Engineer: The target is a Staphylococcus helix-turn-helix type 11 domain-containing protein: MNQPYRLLSIYTDLILGREVNKVYVANEWGVSCRTIQRDIAHIRNYMHESEEWHILDNPVIYDHETDSYYLNNDITENRNYYFDHAIKMIMKNKND

The starting antibody Fv, with heavy (HC) and light (LC) chains each numbered sequentially, is: VH: QVQLVQSGAEVKKPGASVKVSCKASGYTFTKSSSHWVRQAPGQRLEWMGDIDPNIGETGYNQKFKGRVTITRDTSASTAYMELSSLRSEDTAVYYCARDYMTYLESWGQGTLVTVSS VL: DIVMTQSPLSLPVTPGEPASISCRSRQSSLYSDDIDDLAWYLQKPGQSPQLLIYKISNRASGVPDRFSGSGSGTDFTLKISRVEAEDVGVYYCFQDYELPLTFGGGTKLEIK

The predicted pose of the binder on its target:
């Protein structure tokens, strides 16, 4: 599957409060762990450059012990805001 | 064991291009990213970019954007780095390296590229 | 880009004595959970770099136990408990938690 679907899948998992294990996702998509790390960097850059998200210094946390990524818990009060943005992105793609 | 064997030294004129090869053995080529790192004389190591050899996706250091192209041939277990619009400051030793679980664990012997008028 | 600054730049050492090399990142706080992806490489004269330490403190396969790494945040240290003649070369720290991946400026270890 190509990069746009992979990025959307990872982004969606993060927004839904799921942990994204680097090795598991790499195996699932048939890519290297470095590719997953790059995907996370793209997601971080998107969030950092967006006026809606940029107030979060580190929106995606990496847990070294579990080798997993997750959404920064400090944004839980704004979780509805981020969830609404994800839904809008999905709805926009459906209308295309 | 793990081996990365690079193509031989090259001498180029400014404005030309160079393509360096890196043949891998001793591991499953499609399961480890290949990286390119250069070292100008007396200078630090400098990361240029990498490629996922299974799907061909690349990441580049912005410093080289538009000039570096990293490719691979999975049937030959070989990665390639092409640097275009060469300048004298591109004179360096170019290394390939195998990325194992996000570590640059194994390195090629290096390829000297000399850019002179 | 994360700038990695090493000190000293040159480190003459008497064989059998300890050595300590410092590495500091200028900016790392945006992804603090990724700071564990710091590595140390040794480039012996005329050779390719070789991995010594990964994830701050883990020795790579075949690396003698006289090499140890430590640190957290923005400050990291490589220690050699008893320097041997074969340890001569340039030591580089390397961060692998933010693109582009970057190396320190190097520390040249020499025998006095």
């Amino acid at each position: 599957m190509n990069q746009p679907y992979r990025l959307l899948s990872i982004y969606t998992d993060l927004i839904l409060g799921r942990e994204v294990n680097k090795v598991y996702v790499a195996n699932e998509w048939g890519v290297s762990c470095r590719t997953i790390q790059r995907d996370i960097a793209h997601i971080r850059n998107y969030m950092h450059e967006s006026e809606e998200w940029h107030i979060l210094d580190n929106p995606v946390i990496y847990d070294h012990e579990t080798d997993s990524y997750y959404l920064n818990n400090d944004i839980t009060e704004n979780r509805n805001y981020y969830f609404d943005h994800a839904i809008k992105m999905i709805m926009k793609n459906k209308n295309d | 064991q793990v081996q990365l064997v690079q193509s031989g030294a090259e001498v180029k004129k400014p404005g030309a291009s160079v393509k360096v090869s890196c043949k891998a053995s001793g591991y499953t080529f499609t399961k480890s990213s290949s990286h390119w790192v250069r070292q100008a004389p007396g200078q630090r190591l400098e990361w240029m970019g990498d490629i996922d050899p299974n799907i061909g996706e690349t990441g580049y250091n912005q410093k080289f954007k538009g000039r570096v192209t990293i490719t691979r041939d999975t049937s030959a277990s070989t990665a390639y780095m092409e640097l275009s619009s060469l300048r004298s400051e591109d004179t360096a030793v170019y290394y390939c390296a195998r990325d194992y679980m996000t570590y640059l664990e194994s390195w090629g012997q290096g390829t000297l590229v000399t850019v002179s008028s | 880009d994360i700038v990695m600054t090493q000190s000293p730049l040159s480190l003459p050492v008497t064989p059998g004595e300890p050595a300590s090399i410092s590495c500091r990142s200028r900016q790392s706080s945006l992804y603090s959970d990724d700071i564990d992806d710091l590595a140390w490489y040794l480039q012996k004269p005329g050779q390719s770099p070789q991995l010594l330490i990964y994830k701050i403190s883990n020795r790579a396969s075949g690396v003698p136990d006289r090499f140890s790494g430590s640190g957290s945040g923005t400050d990291f240290t490589l220690k050699i408990s008893r320097v041997e003649a074969e340890d001569v070369g340039v030591y580089y720290c390397f961060q692998d938690y933010e693109l582009p991946l970057t190396f320190g400026g190097g520390t040249k270890l020499e025998i006095k």

Analyst: All structures and binding effects here are computed predictions, not experimental measurements.

Engineer: What happens with HC asparagine 54 to arginine in CDR-H2 and LC aspartate 34 to arginine in CDR-L1?

Analyst: Predicted affinity is lower, so the starting design remains the current lead. HC Asn54 hydrogen-bonds to the backbone of target Gly30, while LC Asp34 has no stable partner. The variant cannot be placed reliably, which leaves each arginine's role unclear.

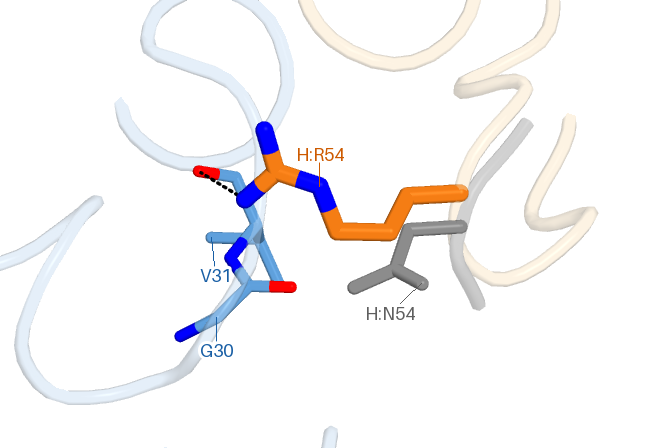
HC asparagine 54 to arginine near target Gly30 and Val31, with the old side chain gray, the new one orange and target residues blue. Only one of the repeated predictions is pictured each time, with dashes for its possible hydrogen bonds; some don't hold up in repeat predictions, and the text doesn't count them.

Engineer: How about HC aspartate 52 to leucine and HC glutamate 57 to tyrosine, both in CDR-H2?

Analyst: Predicted affinity is far lower. HC Asp52 hydrogen-bonds to target Ser32 and Thr35, and HC Glu57 forms a salt bridge with target Arg6. No dependable pose emerges, but leucine's side chain cannot hydrogen-bond and tyrosine is uncharged, so lost polar pairing is a plausible cause.

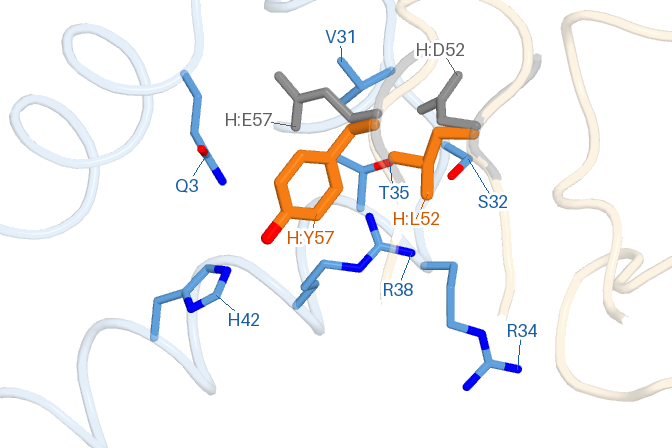
HC aspartate 52 to leucine and glutamate 57 to tyrosine, overlaid on the earlier pose near target Gln3, Ser32 and Thr35.

Engineer: And HC isoleucine 55 to valine in CDR-H2, with LC leucine 99 to threonine in CDR-L3?

Analyst: This gives higher predicted affinity and becomes the current lead. The smaller HC Val55 still rests against target Val31, whereas LC Thr99 gives up leucine's contact with target Arg38. These contacts do not explain the gain.

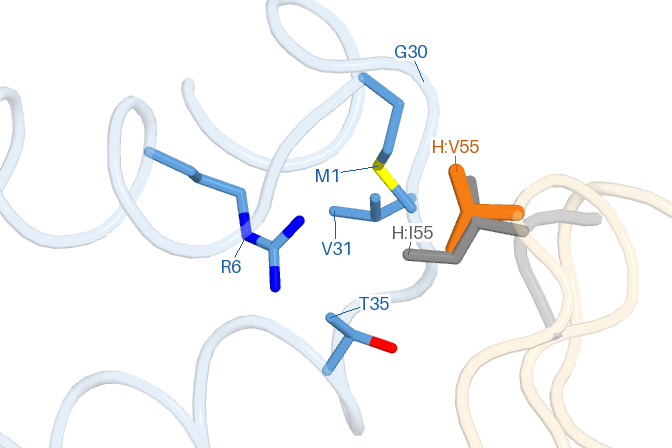
HC isoleucine 55 to valine beside target Met1, Gly30 and Val31.

Engineer: What about LC aspartate 34 to glutamate in CDR-L1 and LC tyrosine 97 to serine in CDR-L3?

Analyst: Predicted affinity is higher, and both carry forward. LC Asp34 has by now found a salt bridge to target Arg44, which glutamate drops. LC Ser97 grazes target Ala41 and Arg44, where tyrosine has no lasting contact. Elsewhere, HC Thr102 gains a hydrogen bond to target Lys22, and LC Tyr31 moves from target Arg44 to His48, so the benefit may be indirect.

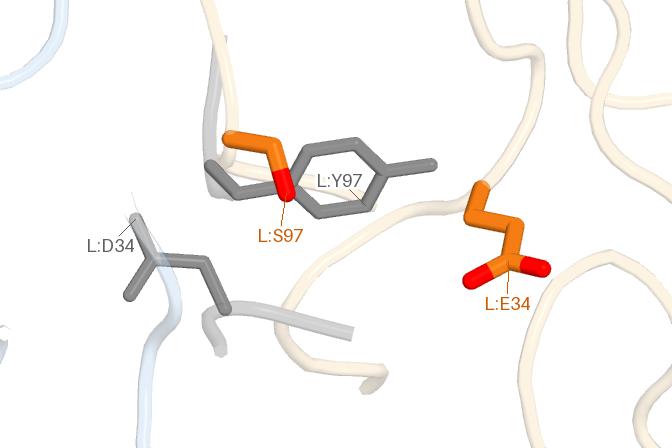
LC aspartate 34 to glutamate and tyrosine 97 to serine, with the old binder overlaid on the new pose.

Engineer: In those same loops, what of LC aspartate 36 to serine and LC serine 97 to alanine?

Analyst: The pair lowers predicted affinity. LC Asp36 forms a salt bridge with target Arg44, lies against Tyr62 and bonds through its backbone to His64; serine only rests against His64. LC Ala97 loses serine's faint contacts. Although LC Asp33 picks up target Arg44, that apparently does not compensate.

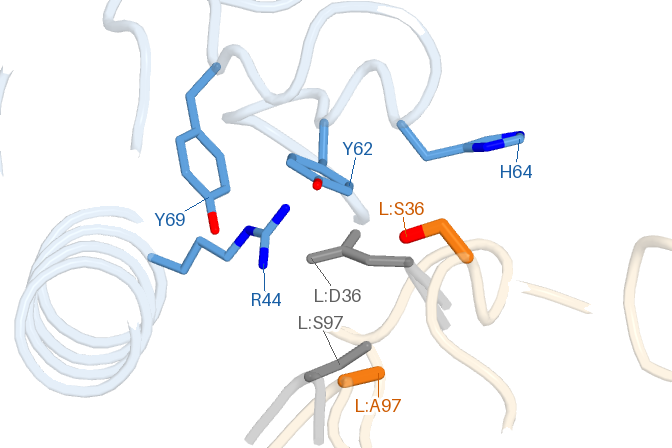
LC aspartate 36 to serine and serine 97 to alanine, with target Arg44, Tyr62 and His64.

Engineer: How does LC aspartate 36 to proline fare with LC leucine 101 to alanine in CDR-L3?

Analyst: Predicted affinity comes out lower. Proline has neither the charge to pair with target Arg44 nor a backbone NH, and only brushes target His64. Alanine loses leucine's light touch on target Arg34, whose salt bridge with HC Asp99 passes to HC Asp50. Either substitution could be responsible.

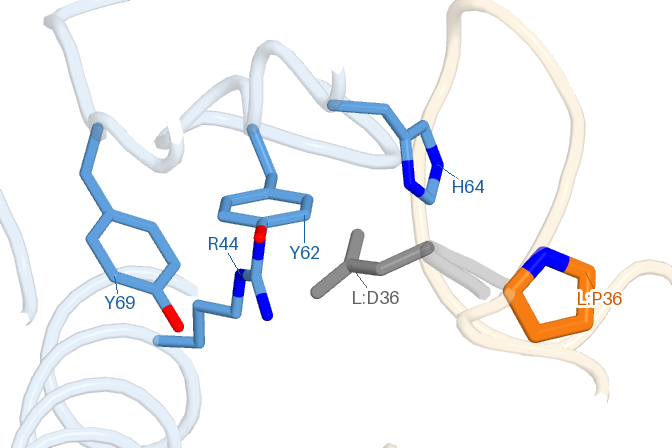
LC aspartate 36 to proline among target Arg44, Tyr62 and His64.

Engineer: In CDR-H2, what comes of HC glutamate 57 to glutamine and HC threonine 58 to tryptophan?

Analyst: Much lower predicted affinity. Glutamine reduces the salt bridge with target Arg6 to a hydrogen bond. Tryptophan loses threonine's slight contact with target Arg38 and finds no replacement. The missing charge may matter, though the added bulk could also disturb the loop.

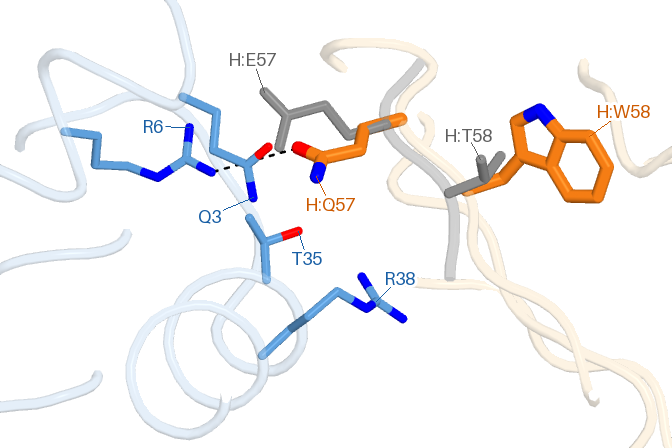
HC glutamate 57 to glutamine and threonine 58 to tryptophan near target Arg6 and Arg38.

Engineer: What about HC aspartate 50 to glutamate in CDR-H2 and LC tyrosine 31 to asparagine in CDR-L1?

Analyst: Predicted affinity is far lower. HC Glu50 keeps the salt bridge to target Arg38 and also leans on Arg34. LC Asn31 trades ring packing against target His48 for a hydrogen bond to Asn45. HC Asp52 and LC Asp96 each lose some packing, so the longer acid may crowd its surroundings, but its effect is not isolated.

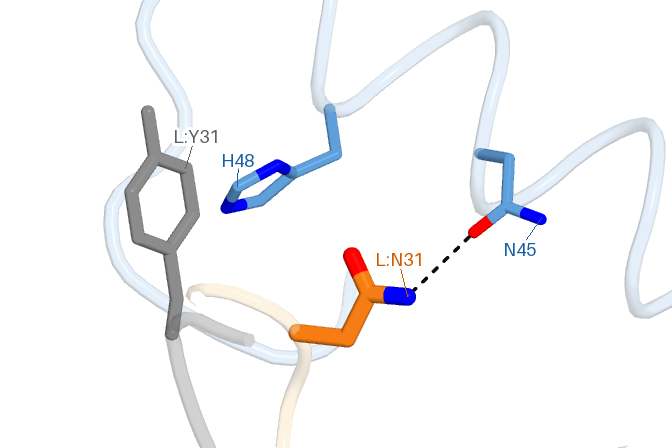
LC tyrosine 31 to asparagine near target Asn45 and His48, with the old binder overlaid on the new pose.

Engineer: And HC aspartate 52 to glutamine, with HC threonine 102 to glutamine in CDR-H3?

Analyst: Together they make predicted affinity much lower. In the current lead, HC Asp52 bonds to target Ser32 and Thr35, while HC Thr102 bonds to target Lys22 and nestles against Cys33, Arg34 and Gln37. Both sites may need short side chains, though the variant has no trustworthy pose to confirm it.

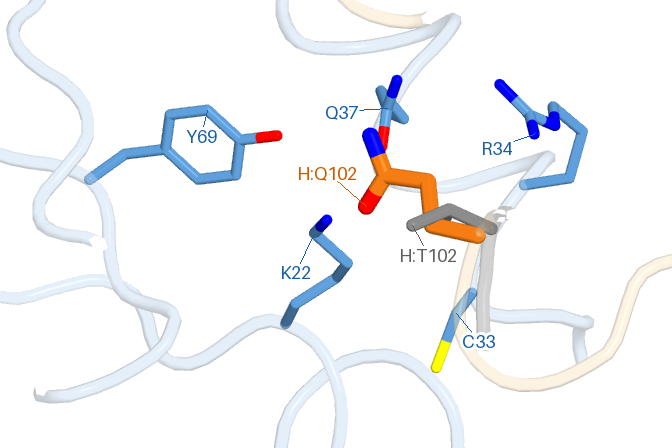
HC threonine 102 to glutamine, overlaid on the earlier pose near target Lys22, Cys33, Arg34 and Gln37.

Engineer: What follows from HC valine 55 to threonine and LC tyrosine 31 to histidine?

Analyst: Lower predicted affinity. Threonine replaces a methyl with a hydroxyl and only skims target Val31, which probably prefers a nonpolar neighbor. Histidine keeps the packing on target His48 and adds a hydrogen bond there, yet that does not rescue the pair.

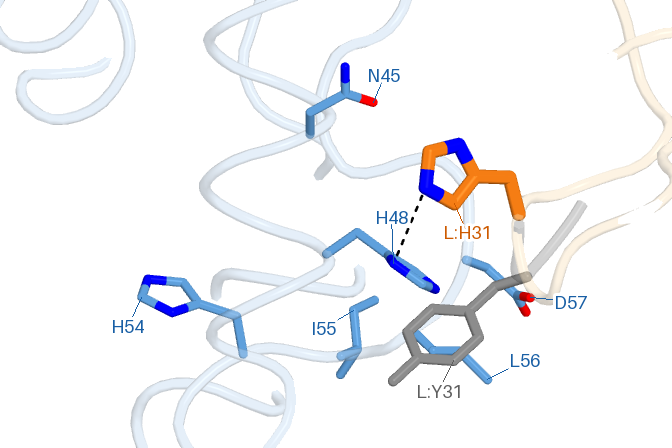
LC tyrosine 31 to histidine near target Asn45, His48 and Asp57.

Engineer: How about HC threonine 102 to isoleucine, with LC serine 32 to asparagine in CDR-L1?

Analyst: Predicted affinity is lower than the current lead's. Isoleucine retains contact with target Cys33 and Arg34 but loses Lys22 and Gln37, suggesting that threonine's hydroxyl is useful. LC Asn32 also sits more loosely against target Asp57 than serine does.

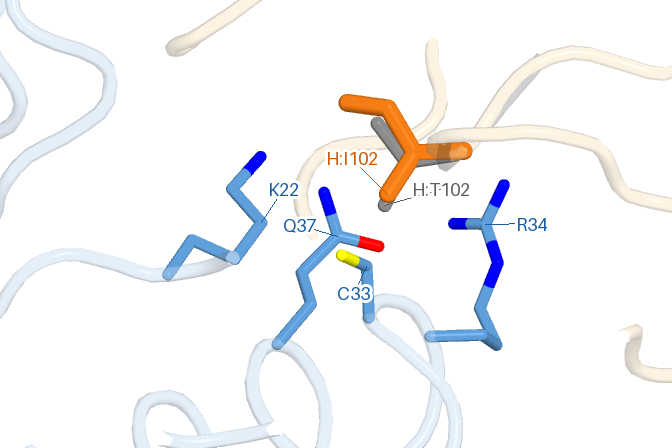
HC threonine 102 to isoleucine among target Lys22, Cys33, Arg34 and Gln37.

Engineer: In CDR-L3, what about LC aspartate 96 to serine and LC proline 100 to threonine?

Analyst: Predicted affinity is higher, making this the current lead. Serine preserves the hydrogen bonds to target Gln37 but surrenders the salt bridge to Arg34. That arginine also parts from HC Asp99 and HC Thr102 and pairs with HC Asp50, which now holds both target Arg34 and Arg38. Neither residue at LC position 100 makes steady contact, so any contribution there may come through loop shape.

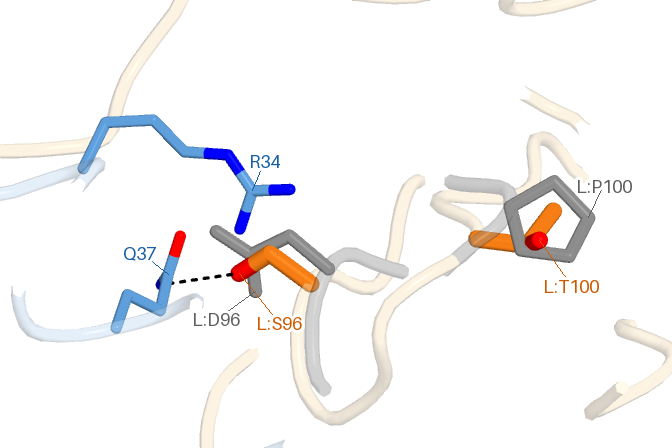
LC aspartate 96 to serine and proline 100 to threonine, with target Arg34 and Gln37.

Engineer: What happens with HC aspartate 50 to tyrosine and HC asparagine 54 to valine?

Analyst: Predicted affinity is far lower. Tyrosine lies against target Arg34 and Arg38 and hydrogen-bonds to Thr35, but cannot replace the salt bridges. Valine loses the bond to the backbone of target Gly30, and the binder shifts. Packing seems a poor exchange for these polar interactions.

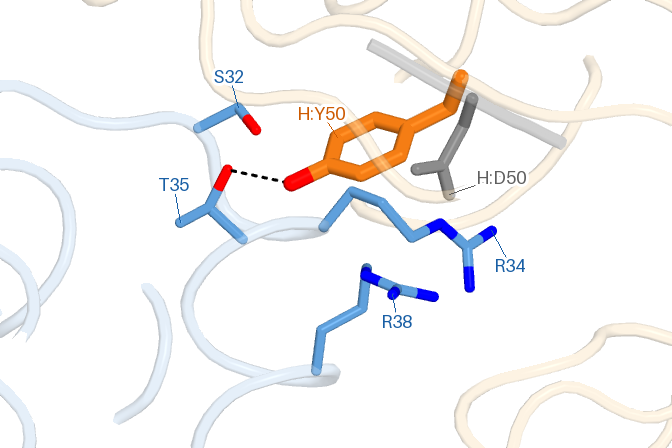
HC aspartate 50 to tyrosine near target Arg34, Thr35 and Arg38.

Engineer: And HC serine 33 to arginine in CDR-H1, with HC threonine 58 to glutamate?

Analyst: This trial has much lower predicted affinity. Arginine swaps serine's hydrogen bond to target Ser32 for one to Thr35 and brings positive charge close to Arg38. HC Glu58 finds no stable partner. The pose moves and HC Asp50 loses target Arg34, consistent with crowding and repulsion at this basic patch.

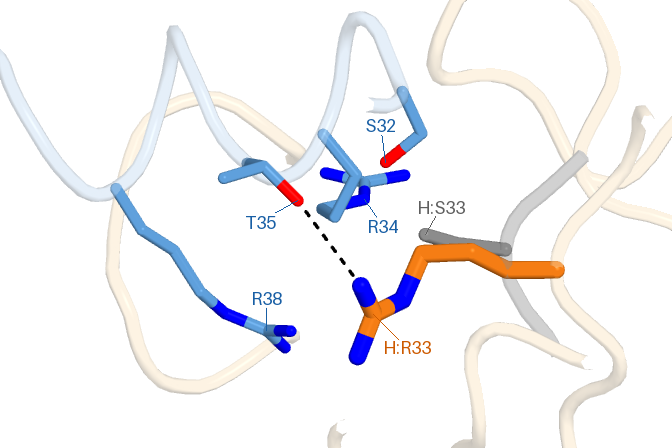
HC serine 33 to arginine near target Ser32, Arg34, Thr35 and Arg38.

Engineer: What of LC aspartate 37 to asparagine in CDR-L1 and LC serine 97 to isoleucine?

Analyst: They lower predicted affinity. LC Ser97 now bonds through its backbone to target Arg44, and isoleucine loses that bond, perhaps because its branched side chain repositions the loop. LC position 37 makes only glancing contacts, with target Tyr62 before and Gln37 and His64 after.

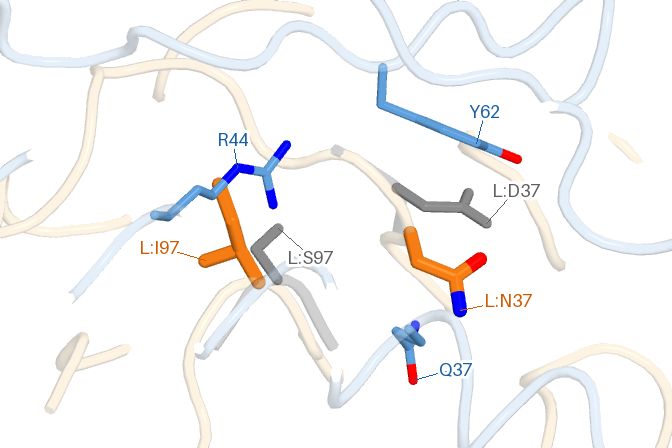
LC aspartate 37 to asparagine and serine 97 to isoleucine, with target Gln37, Arg44 and Tyr62.

Engineer: How do HC aspartate 50 to proline and HC asparagine 54 to tyrosine fare?

Analyst: Predicted affinity is much lower, and the binder's placement is uncertain. Proline removes the acid that pairs with target Arg34 and Arg38, while tyrosine replaces the small amide bonded to target Gly30. Either loss could contribute.

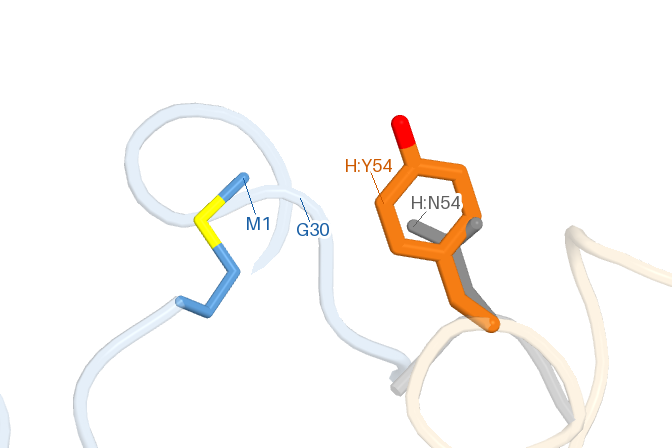
HC asparagine 54 to tyrosine, overlaid on the earlier pose near target Met1 and Gly30.

Engineer: What about LC tyrosine 31 to glycine and LC serine 32 to glycine?

Analyst: Predicted affinity is essentially unchanged, and the current lead stays. Tyrosine's packing against target His48 and serine's against target Asp57 and Asn58 give way to faint contacts. These side chains appear dispensable here, which cautions against blaming the earlier losses on removal of the LC Tyr31 ring.

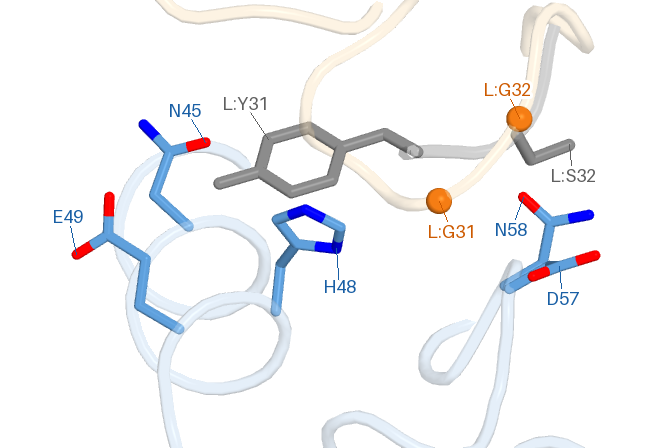
LC tyrosine 31 to glycine and serine 32 to glycine near target His48, Asp57 and Asn58.

Engineer: And HC aspartate 50 to glutamine with HC threonine 102 to tryptophan?

Analyst: The result is far lower predicted affinity. Neutral glutamine hardly engages target Arg34 and Arg38. Tryptophan covers target Lys22, Cys33, Arg34 and Gln37 but loses the hydrogen bond to Lys22. The binder shifts, and new salt bridges from HC Asp99 and LC Asp33 apparently cannot offset the losses.

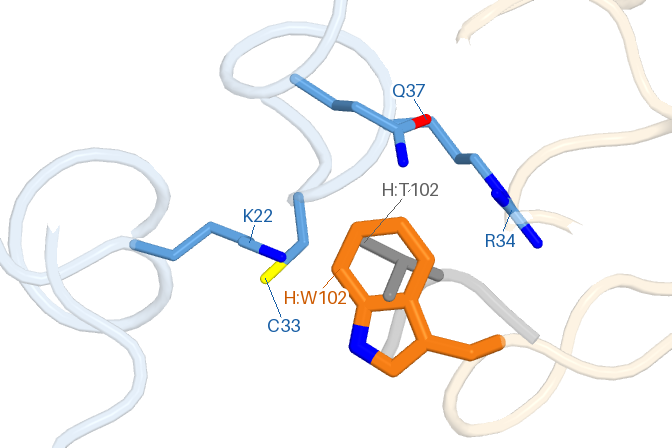
HC threonine 102 to tryptophan among target Lys22, Cys33, Arg34 and Gln37.

Engineer: Which design is best overall?

Analyst: The current lead, with far higher predicted affinity than the start and a confidently modelled interface. It carries HC isoleucine 55 to valine and, on the LC, aspartate 34 to glutamate, aspartate 96 to serine, tyrosine 97 to serine, leucine 99 to threonine and proline 100 to threonine.

Its sequence is: VH: QVQLVQSGAEVKKPGASVKVSCKASGYTFTKSSSHWVRQAPGQRLEWMGDIDPNVGETGYNQKFKGRVTITRDTSASTAYMELSSLRSEDTAVYYCARDYMTYLESWGQGTLVTVSS VL: DIVMTQSPLSLPVTPGEPASISCRSRQSSLYSDEIDDLAWYLQKPGQSPQLLIYKISNRASGVPDRFSGSGSGTDFTLKISRVEAEDVGVYYCFQSSETTLTFGGGTKLEIK

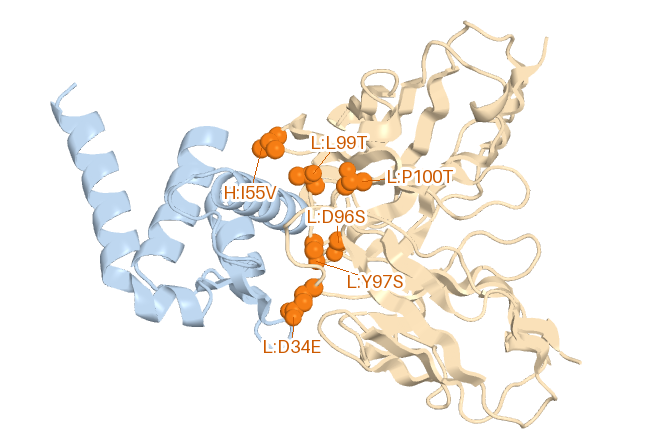
The whole final complex, with the target pale blue, the binder pale orange and side chains that differ from the start as orange spheres.

Engineer: What does this target want from a binder?

Analyst: The predictions favor acids facing its arginines: HC Asp50 for target Arg34 and Arg38, HC Glu57 for target Arg6, and LC Asp36 for target Arg44. They also favor short polar groups along target Gly30 to Thr35, supplied by HC Ser33, Asp52 and Asn54. Nonpolar HC Val55 suits target Met1 and Val31, and HC Thr102 offers a compact hydroxyl to target Lys22.

In CDR-L3, small polar residues fare well: LC Ser96 bonds to target Gln37, the LC Ser97 backbone to target Arg44, and LC Thr99 ends up against target Ala41 and His42. Since substitutions come in pairs, these individual preferences remain inferences. The predictions argue against neutralizing the key acids, lengthening HC Asp50 or Asp52, placing positive charge near target Arg38, or adding bulk at HC positions 33, 54, 58 and 102.